# Designing a minibinder against a clitocypin from Rhizoctonia solani

An arginine, long and positively charged, sits in a surface loop of the peptidase inhibitor clitocypin protein from Rhizoctonia solani AG-3. Its neighbors at the site considered here include two prolines, a methionine, a phenylalanine and an isoleucine, spread over loops and strands. The binder is a 65-residue miniprotein.

Target sequence: MSLPQAGFYNLRITSSNDPGISPVGGMYATGQTTGNVVRLAALGNVNPEDRQVWQVDYTGEDTIIIQAAGTNDPMTFMHCNQVEDGEPIILGRPTAFTANRIQNEAGLDVISLTLKRTGVVFYAGQNQDNIMVLTADPEVDIPAWLFVSTSPE

Starting binder: SVEMLLRLAENAYEELPEMDLEEVKHVYNLLVKKYEEYVAEGADKEVLKQIKEIIDKIKEYIKSQ

Folding the sequences together gives this model.
Amino acid sequence: MSLPQAGFYNLRITSSNDPGISPVGGMYATGQTTGNVVRLAALGNVNPEDRQVWQVDYTGEDTIIIQAAGTNDPMTFMHCNQVEDGEPIILGRPTAFTANRIQNEAGLDVISLTLKRTGVVFYAGQNQDNIMVLTADPEVDIPAWLFVSTSPE
Amino acid sequence: SVEMLLRLAENAYEELPEMDLEEVKHVYNLLVKKYEEYVAEGADKEVLKQIKEIIDKIKEYIKSQ
């Protein structure tokens, strides 16, 4: 199963143990403006400035760049200032994540997003405050993202 | 829009000192890819020229590292 094509997606948080159990509902990556954290929110339950549609492009075979769609600000890519455990993902200049497909029986596009530093792999997931963050060495479950195709905007 | 690509290129160029080389290479590849797509679509040639100039500066920066 190949990686999802470049295009526009809603990105639903899930995990390696339970990928895509309920495609209805769920919590979705939600950006606002440059410098602000990407947070998790229910689809459609957002302020007017919030963006839940993400433009995915590839800069290498398995290396992706993720940008909030529908904004006039070019610096609205998912970005990490540091590659550290607990580091929030914010909107800023592009950070290139390694995309890895997680096999699942439903054939859904469940993708882990990773960065690597000094041999340690960091996974994009969420913290207890529903902020998108890097997680080093997940204990039980690898955080992952269901890529749900959608329209631009 | 091609104008948004120009703004991305300008901002990325200004932030080069904050990027490690791998990050710069990924941004460079993104800019080149999008530039070529807009060329194929017949976007505004003056804007494309400005984008190309920035892409070339980033390329020289990469070579100097």

Nothing here is measured in a laboratory: every structure and every effect on binding is computed. Each round mutates the template, meaning the best design so far, and is judged against it. The first template is the starting binder, which the model cannot place on the target with confidence.

## Round 1: Position 26

Introduce asparagine in place of His26, in the binder's second helix, and what you get is a predicted improvement in binding. The binder now has a credible position, with Asn26 resting against target Ala96. A smaller polar side chain may fit here more easily than an imidazole ring. Asn26 enters the template.

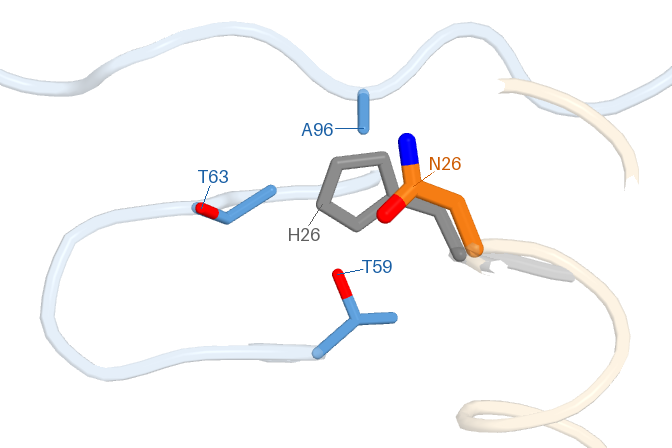
Asparagine (orange) in place of His26 (gray), with target Thr59, Thr63 and Ala96 (blue). Dashes in these pictures mark polar contacts in a single prediction; only those that persist from model to model count as bonds in the text.

## Round 2: Position 33

The model suggests that tyrosine in place of Lys33, in the second helix, leaves affinity lower than before. Lys33 donates a hydrogen bond to the backbone of target Tyr58, whereas the variant has no reliable placement. A rigid ring probably cannot reach that backbone as the flexible lysine does. Lys33 stays.

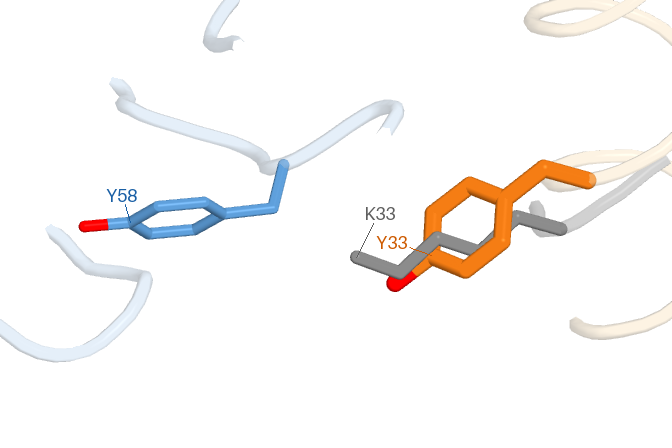
Tyrosine in place of Lys33, with target Tyr58.

## Round 3: Position 15

Here is the computed call for asparagine in place of Glu15: binding is down. From the first helix, Glu15 forms a salt bridge with target Arg93. Asparagine is both shorter and uncharged, and either difference could explain why the binder's position becomes uncertain. The template keeps Glu15.

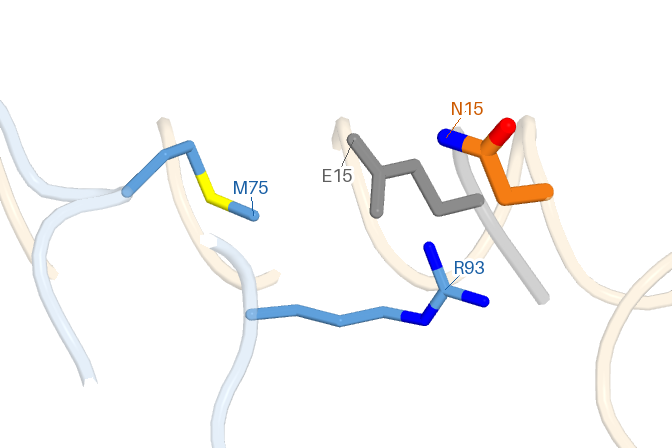
Asparagine in place of Glu15, with target Met75 and Arg93.

## Round 4: Position 19

The predicted binding call for tyrosine in place of Met19 is a large loss. Met19, in the loop between the helices, lies against target Arg93. Methionine can bend to follow an arginine side chain, while a bulky ring may crowd it. The variant cannot be placed with confidence, and Met19 remains.

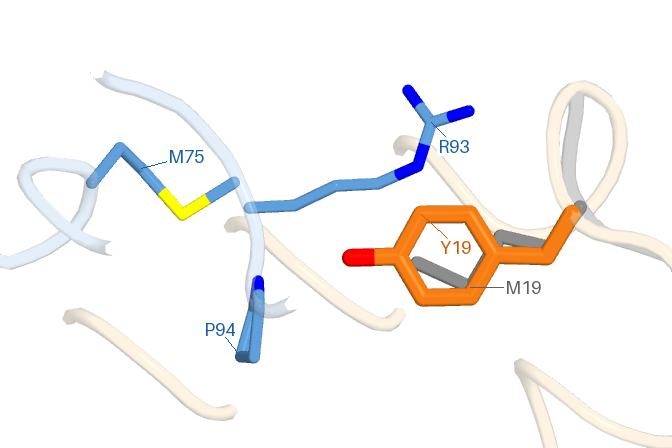
Tyrosine in place of Met19, overlaid on the earlier pose, with target Met75, Arg93 and Pro94.

## Round 5: Position 30

According to the prediction, the variant with arginine in place of Leu30 binds far worse than the template. Leu30 extends from the second helix onto target Ile65 and Phe77, both hydrophobic. With arginine, no dependable arrangement emerges, plausibly because burying a charge against this patch is costly. The mutation is dropped.

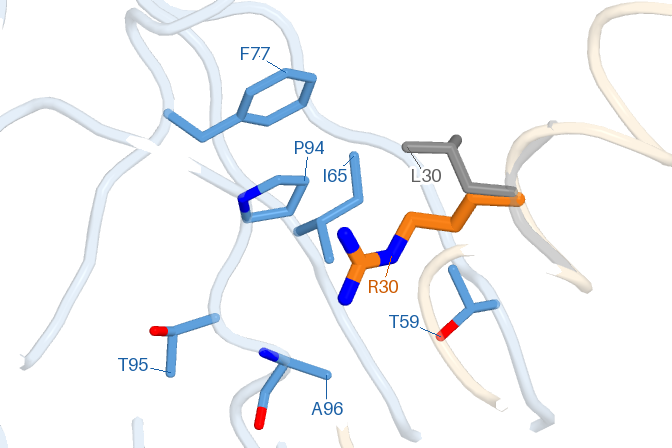
Arginine in place of Leu30, overlaid on the earlier pose, with target residues including Ile65, Phe77 and Pro94.

## Round 6: Position 26

Against the target, threonine in place of Asn26 makes for a better predicted binder. Asn26 rests on target Ala96, while Thr26 only grazes Thr59, Ile65 and Ala96. Elsewhere, binder Glu18 gains a backbone hydrogen bond to target Arg93. From histidine to asparagine to threonine, each more compact residue fares better, perhaps by letting the rest of the binder settle. Thr26 is carried forward.

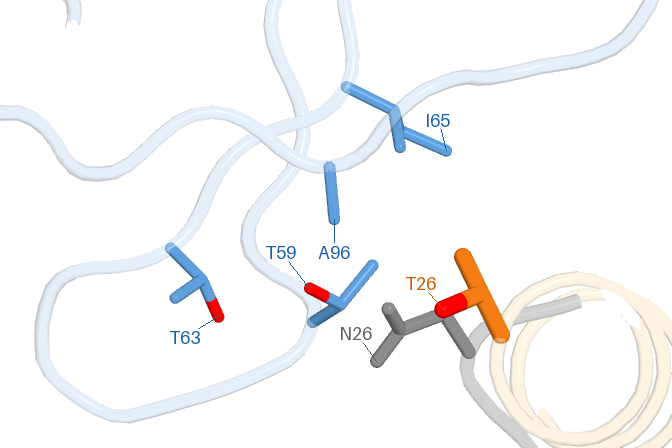
Threonine in place of Asn26, with target Thr59, Thr63, Ile65 and Ala96.

## Round 7: Positions 8 and 30

Introduce phenylalanine in place of Leu8 together with tyrosine in place of Leu30, and what you get is an improvement in modelled binding. In the first helix, Leu8 touches target Pro74 and Phe77, whereas Phe8 meets Met75, Phe77 and Pro94. Tyr30 keeps the leucine's partners, target Ile65 and Phe77.

Two aromatic rings now cover the hydrophobic patch, and their broad faces probably suit it. Because the mutations arrive together, neither can take the credit alone. Both join the template.

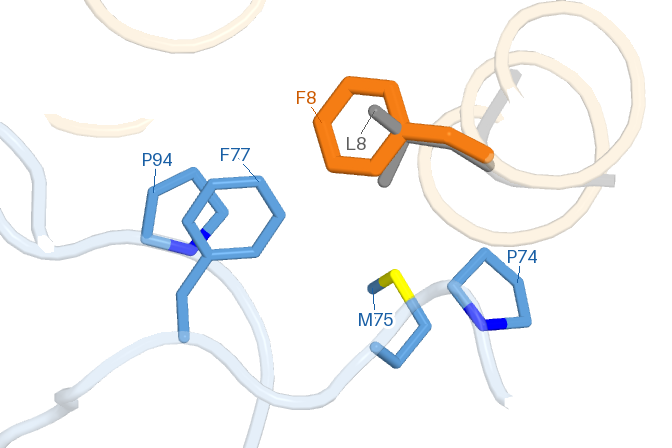
Phenylalanine in place of Leu8, with target Pro74, Met75, Phe77 and Pro94.

## Round 8: Position 8

The model suggests that methionine in place of Phe8 leaves affinity much lower than before. Met8 reaches the same target residues, Met75, Phe77 and Pro94, and adds Pro74, so lost contacts do not explain the result. A flat, rigid ring may simply fit this surface better than a flexible chain. Phe8 stays.

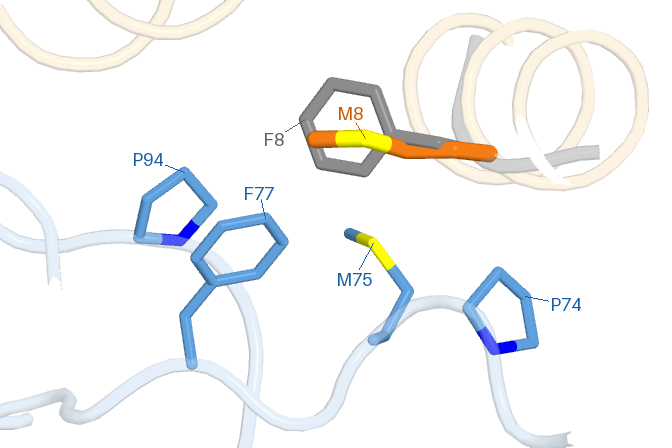
Methionine in place of Phe8, with target Pro74, Met75, Phe77 and Pro94.

## Round 9: Positions 22 and 29

Here is the computed call for aspartate in place of Glu22 with isoleucine in place of Asn29: binding is essentially flat. Neither original residue, both in the second helix, has a steady target contact. Asp22 has none either, but Ile29 reaches target Thr59.

The binder shifts. Its Phe8, Thr26 and Tyr30 gain target Arg93, Pro94 and Pro74, respectively, while its Met4, Phe8 and Asn11 lose target Asn72, Phe77 and Met75. The gains and losses may cancel. The template is unchanged.

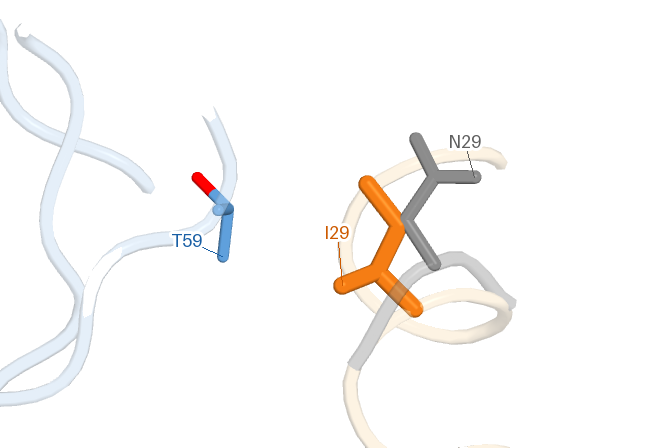
Isoleucine in place of Asn29, with target Thr59.

## Round 10: Positions 18 and 27

The predicted binding call for phenylalanine in place of Glu18 with isoleucine in place of Val27 is a large loss. Glu18, late in the first helix, has a backbone hydrogen bond to target Arg93, but Phe18 holds no steady contact. Val27, in the second helix, sits on target Pro94, while Ile27 only brushes Arg93 and Pro94.

Binder Phe8 trades target Phe77 for Arg93, binder Asn11 loses target Met75, and binder Lys33 gains a salt bridge with target Asp57. Added bulk may unseat the interface, though the blame cannot be divided. Neither mutation is kept.

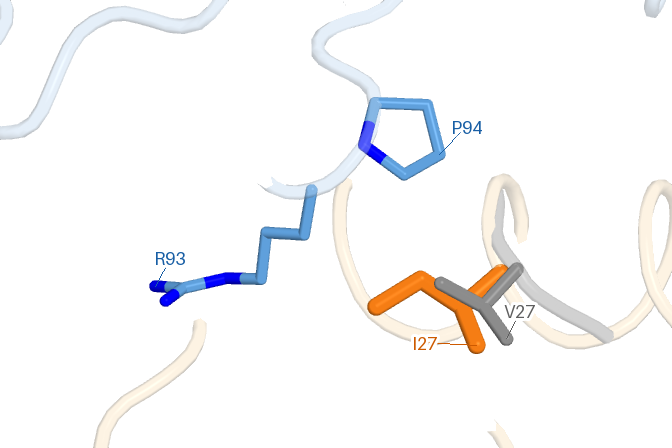
Isoleucine in place of Val27, with target Arg93 and Pro94.

## Round 11: Position 15

According to the prediction, the variant with aspartate in place of Glu15 binds far worse than the template. The salt bridge to target Arg93 survives, but the binder moves. Its Thr26 gains target Pro94, while its Phe8, Asn11 and Tyr30 lose target Phe77, Met75 and Ile65, respectively.

Aspartate is one methylene shorter, so holding the bridge may pull the binder off the hydrophobic patch. Together with round 3, this suggests that reach matters and charge alone is insufficient. Glu15 remains.

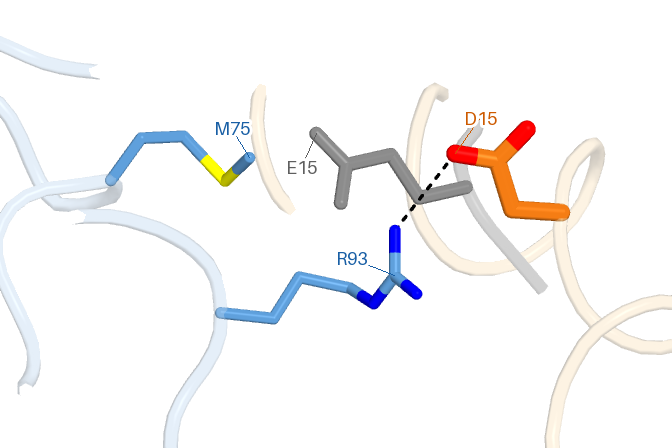
Aspartate in place of Glu15, with target Met75 and Arg93.

## Round 12: Position 34

Against the target, serine in place of Lys34 makes for a much worse predicted binder. From the second helix, Lys34 only skims target Gln55 and Asp57. Ser34 has no lasting contact, although binder Thr26 gains target Pro94. Weaker attraction to Asp57 or a less stable helix could contribute, but the contacts hardly account for so large an effect. Lys34 stays.

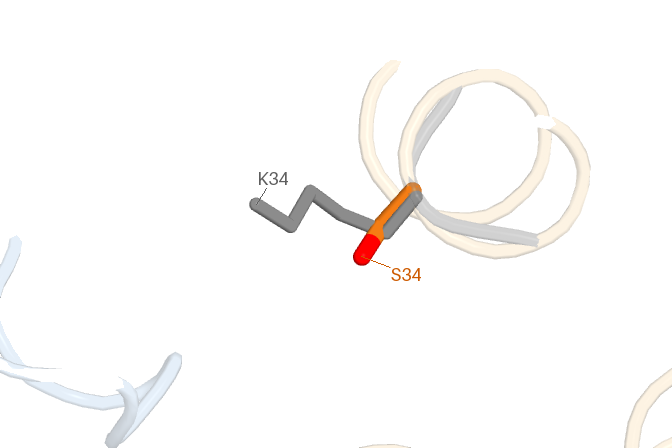
Serine in place of Lys34, with the old binder overlaid on the new pose and no target residue near enough to draw.

## Round 13: Position 7

Introduce histidine in place of Arg7 and what you get is a predicted decline in binding. Arg7, in the first helix, hydrogen bonds to the backbone of target Asn72 and lies along Pro74. His7 does neither, probably for lack of reach.

The binder shifts: its Phe8, Thr26 and Tyr30 pick up target Arg93, Pro94 and Pro74, while its Phe8, Asn11 and Val27 release target Phe77, Met75 and Pro94. The template keeps Arg7.

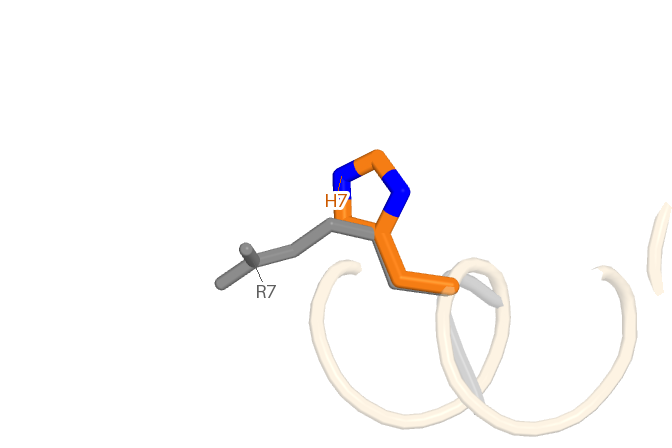
Histidine in place of Arg7, with the old binder overlaid on the new pose and no target residue near enough to draw.

## Round 14: Position 18

The model suggests that tyrosine in place of Glu18 leaves affinity far lower than before. The backbone hydrogen bond to target Arg93 gives way to a glancing touch, while binder Thr26 gains target Pro94. As with phenylalanine in round 10, a ring replaces a negative charge beside the arginine, which likely favors the acid. Glu18 is retained.

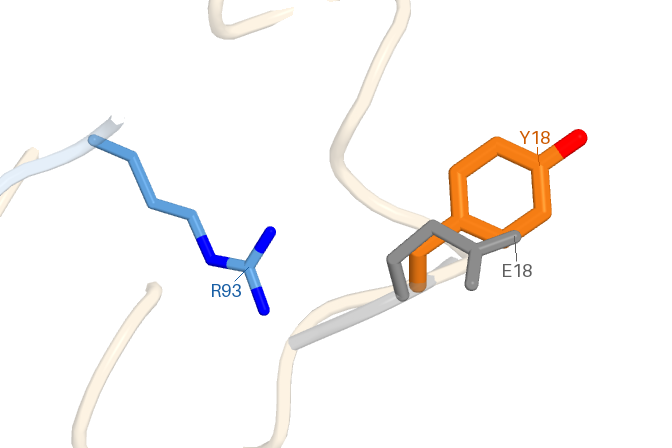
Tyrosine in place of Glu18, with target Arg93.

## Round 15: Positions 8 and 11

Here is the computed call for histidine in place of Phe8 with serine in place of Asn11: binding is sharply down. In the template, Phe8 covers target Met75, Phe77 and Pro94, and Asn11, one helical turn along, leans on Met75. The variant has no trustworthy placement. A polar ring and a shorter neighbor probably cover this nonpolar surface poorly, but their effects cannot be separated. Both are discarded.

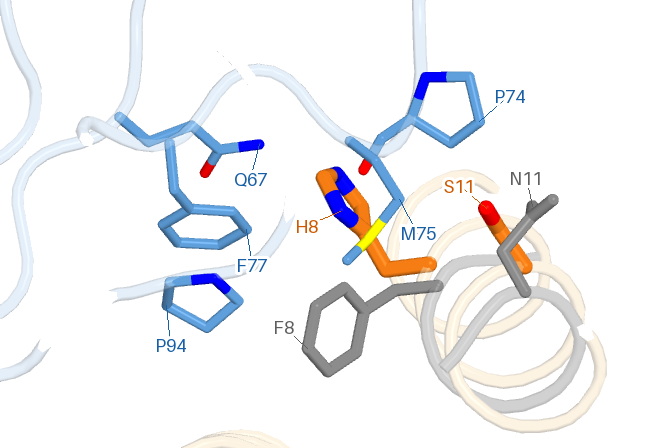
Histidine in place of Phe8 and serine in place of Asn11, with target Gln67, Pro74, Met75, Phe77 and Pro94.

## Round 16: Position 7

The predicted binding call for valine in place of Arg7 is a large loss. Val7 preserves the contact with target Pro74 but cannot hydrogen bond to the backbone of Asn72. Histidine also loses that bond, which points to a need for a long donor. Valine's poor fit to helices may add to the cost. Arg7 stays.

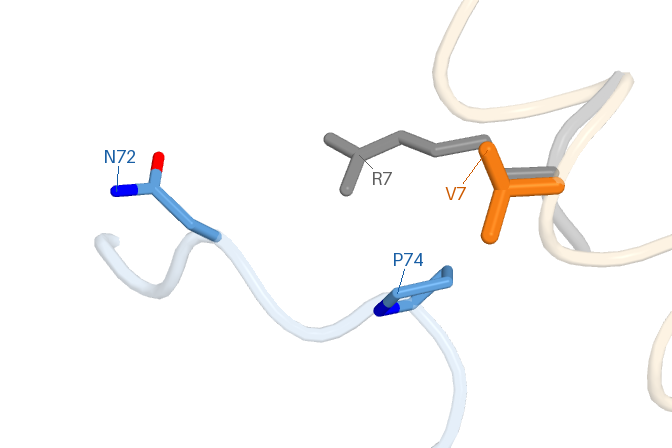
Valine in place of Arg7, with target Asn72 and Pro74.

## Round 17: Position 11

According to the prediction, the variant with aspartate in place of Asn11 binds worse than the template. Asn11 touches target Met75, while Asp11 finds no steady partner. The two are similar in size, so the new charge is the likely cause.

The binder slides, bringing its Phe8, Thr26 and Tyr30 onto target Arg93, Pro94 and Pro74, and taking its Met4, Phe8 and Val27 off target Asn72, Phe77 and Pro94. Asn11 remains.

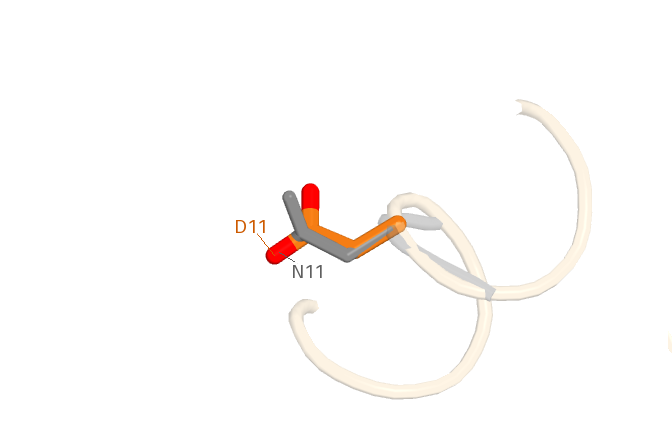
Aspartate in place of Asn11, with the old binder overlaid on the new pose and no target residue near enough to draw.

## Round 18: Position 31

Against the target, alanine in place of Leu31 makes for a better predicted binder. Neither side chain makes steady contact with the target from this spot in the second helix. Binder Thr26 gains target Pro94, but it also does so in several variants that fare worse, so the contacts leave the gain unexplained. Alanine may subtly change how the helices pack together. Ala31 enters the template.

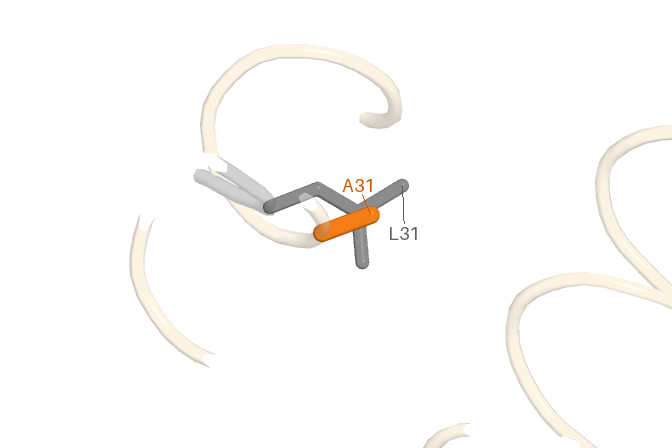
Alanine in place of Leu31, with no target residue near enough to draw.

## The final design

The best design overall is the template after round 18, which differs from the start by Phe8, Thr26, Tyr30 and Ala31. It has a confidently modelled interface and is predicted to bind far better than the starting binder.

Final binder: SVEMLLRFAENAYEELPEMDLEEVKTVYNYAVKKYEEYVAEGADKEVLKQIKEIIDKIKEYIKSQ

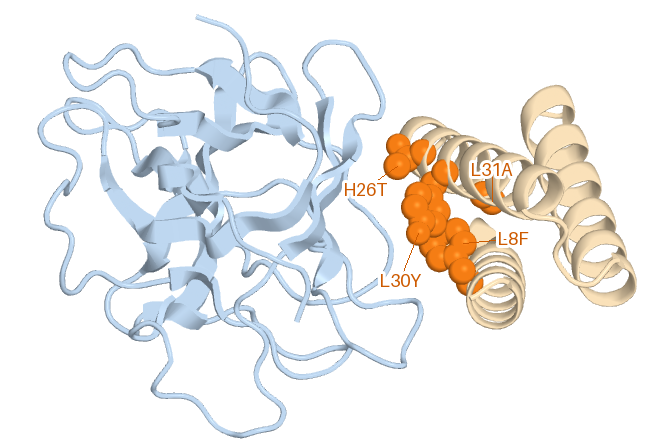
The whole final complex, with the target in pale blue, the binder in pale orange and the side chains that differ from the start as orange spheres.

## What this target wants from a binder

The predictions favor acidic side chains around target Arg93. In the final model, binder Glu15, Glu18 and Glu23 all form salt bridges with it, and flexible Met19 lies alongside. Position 15 appears to need the full length of glutamate.

They also favor aromatic cover for the hydrophobic patch. Binder Phe8 spans target Pro74, Met75, Phe77 and Pro94, while binder Tyr30 covers target Ile65 and Phe77. Compact Thr26 and Val27 rest on target Pro94, and neutral Asn11 meets target Met75.

At the target loop from Asn72 to Pro74, the preference is for a long hydrogen bond donor, binder Arg7, with Met4 packing nearby. Lysines at binder positions 33 and 34 are favored over the replacements tried, as is alanine over leucine at 31.

The predictions argue against shorter side chains at binder positions 7 and 15, aromatic rings at 18 and 19, methionine at 8, arginine at 30 and aspartate at 11. They also discourage trading away the contact between binder Phe8 and target Phe77: no variant that loses it improves on its template, whatever new contacts it gains.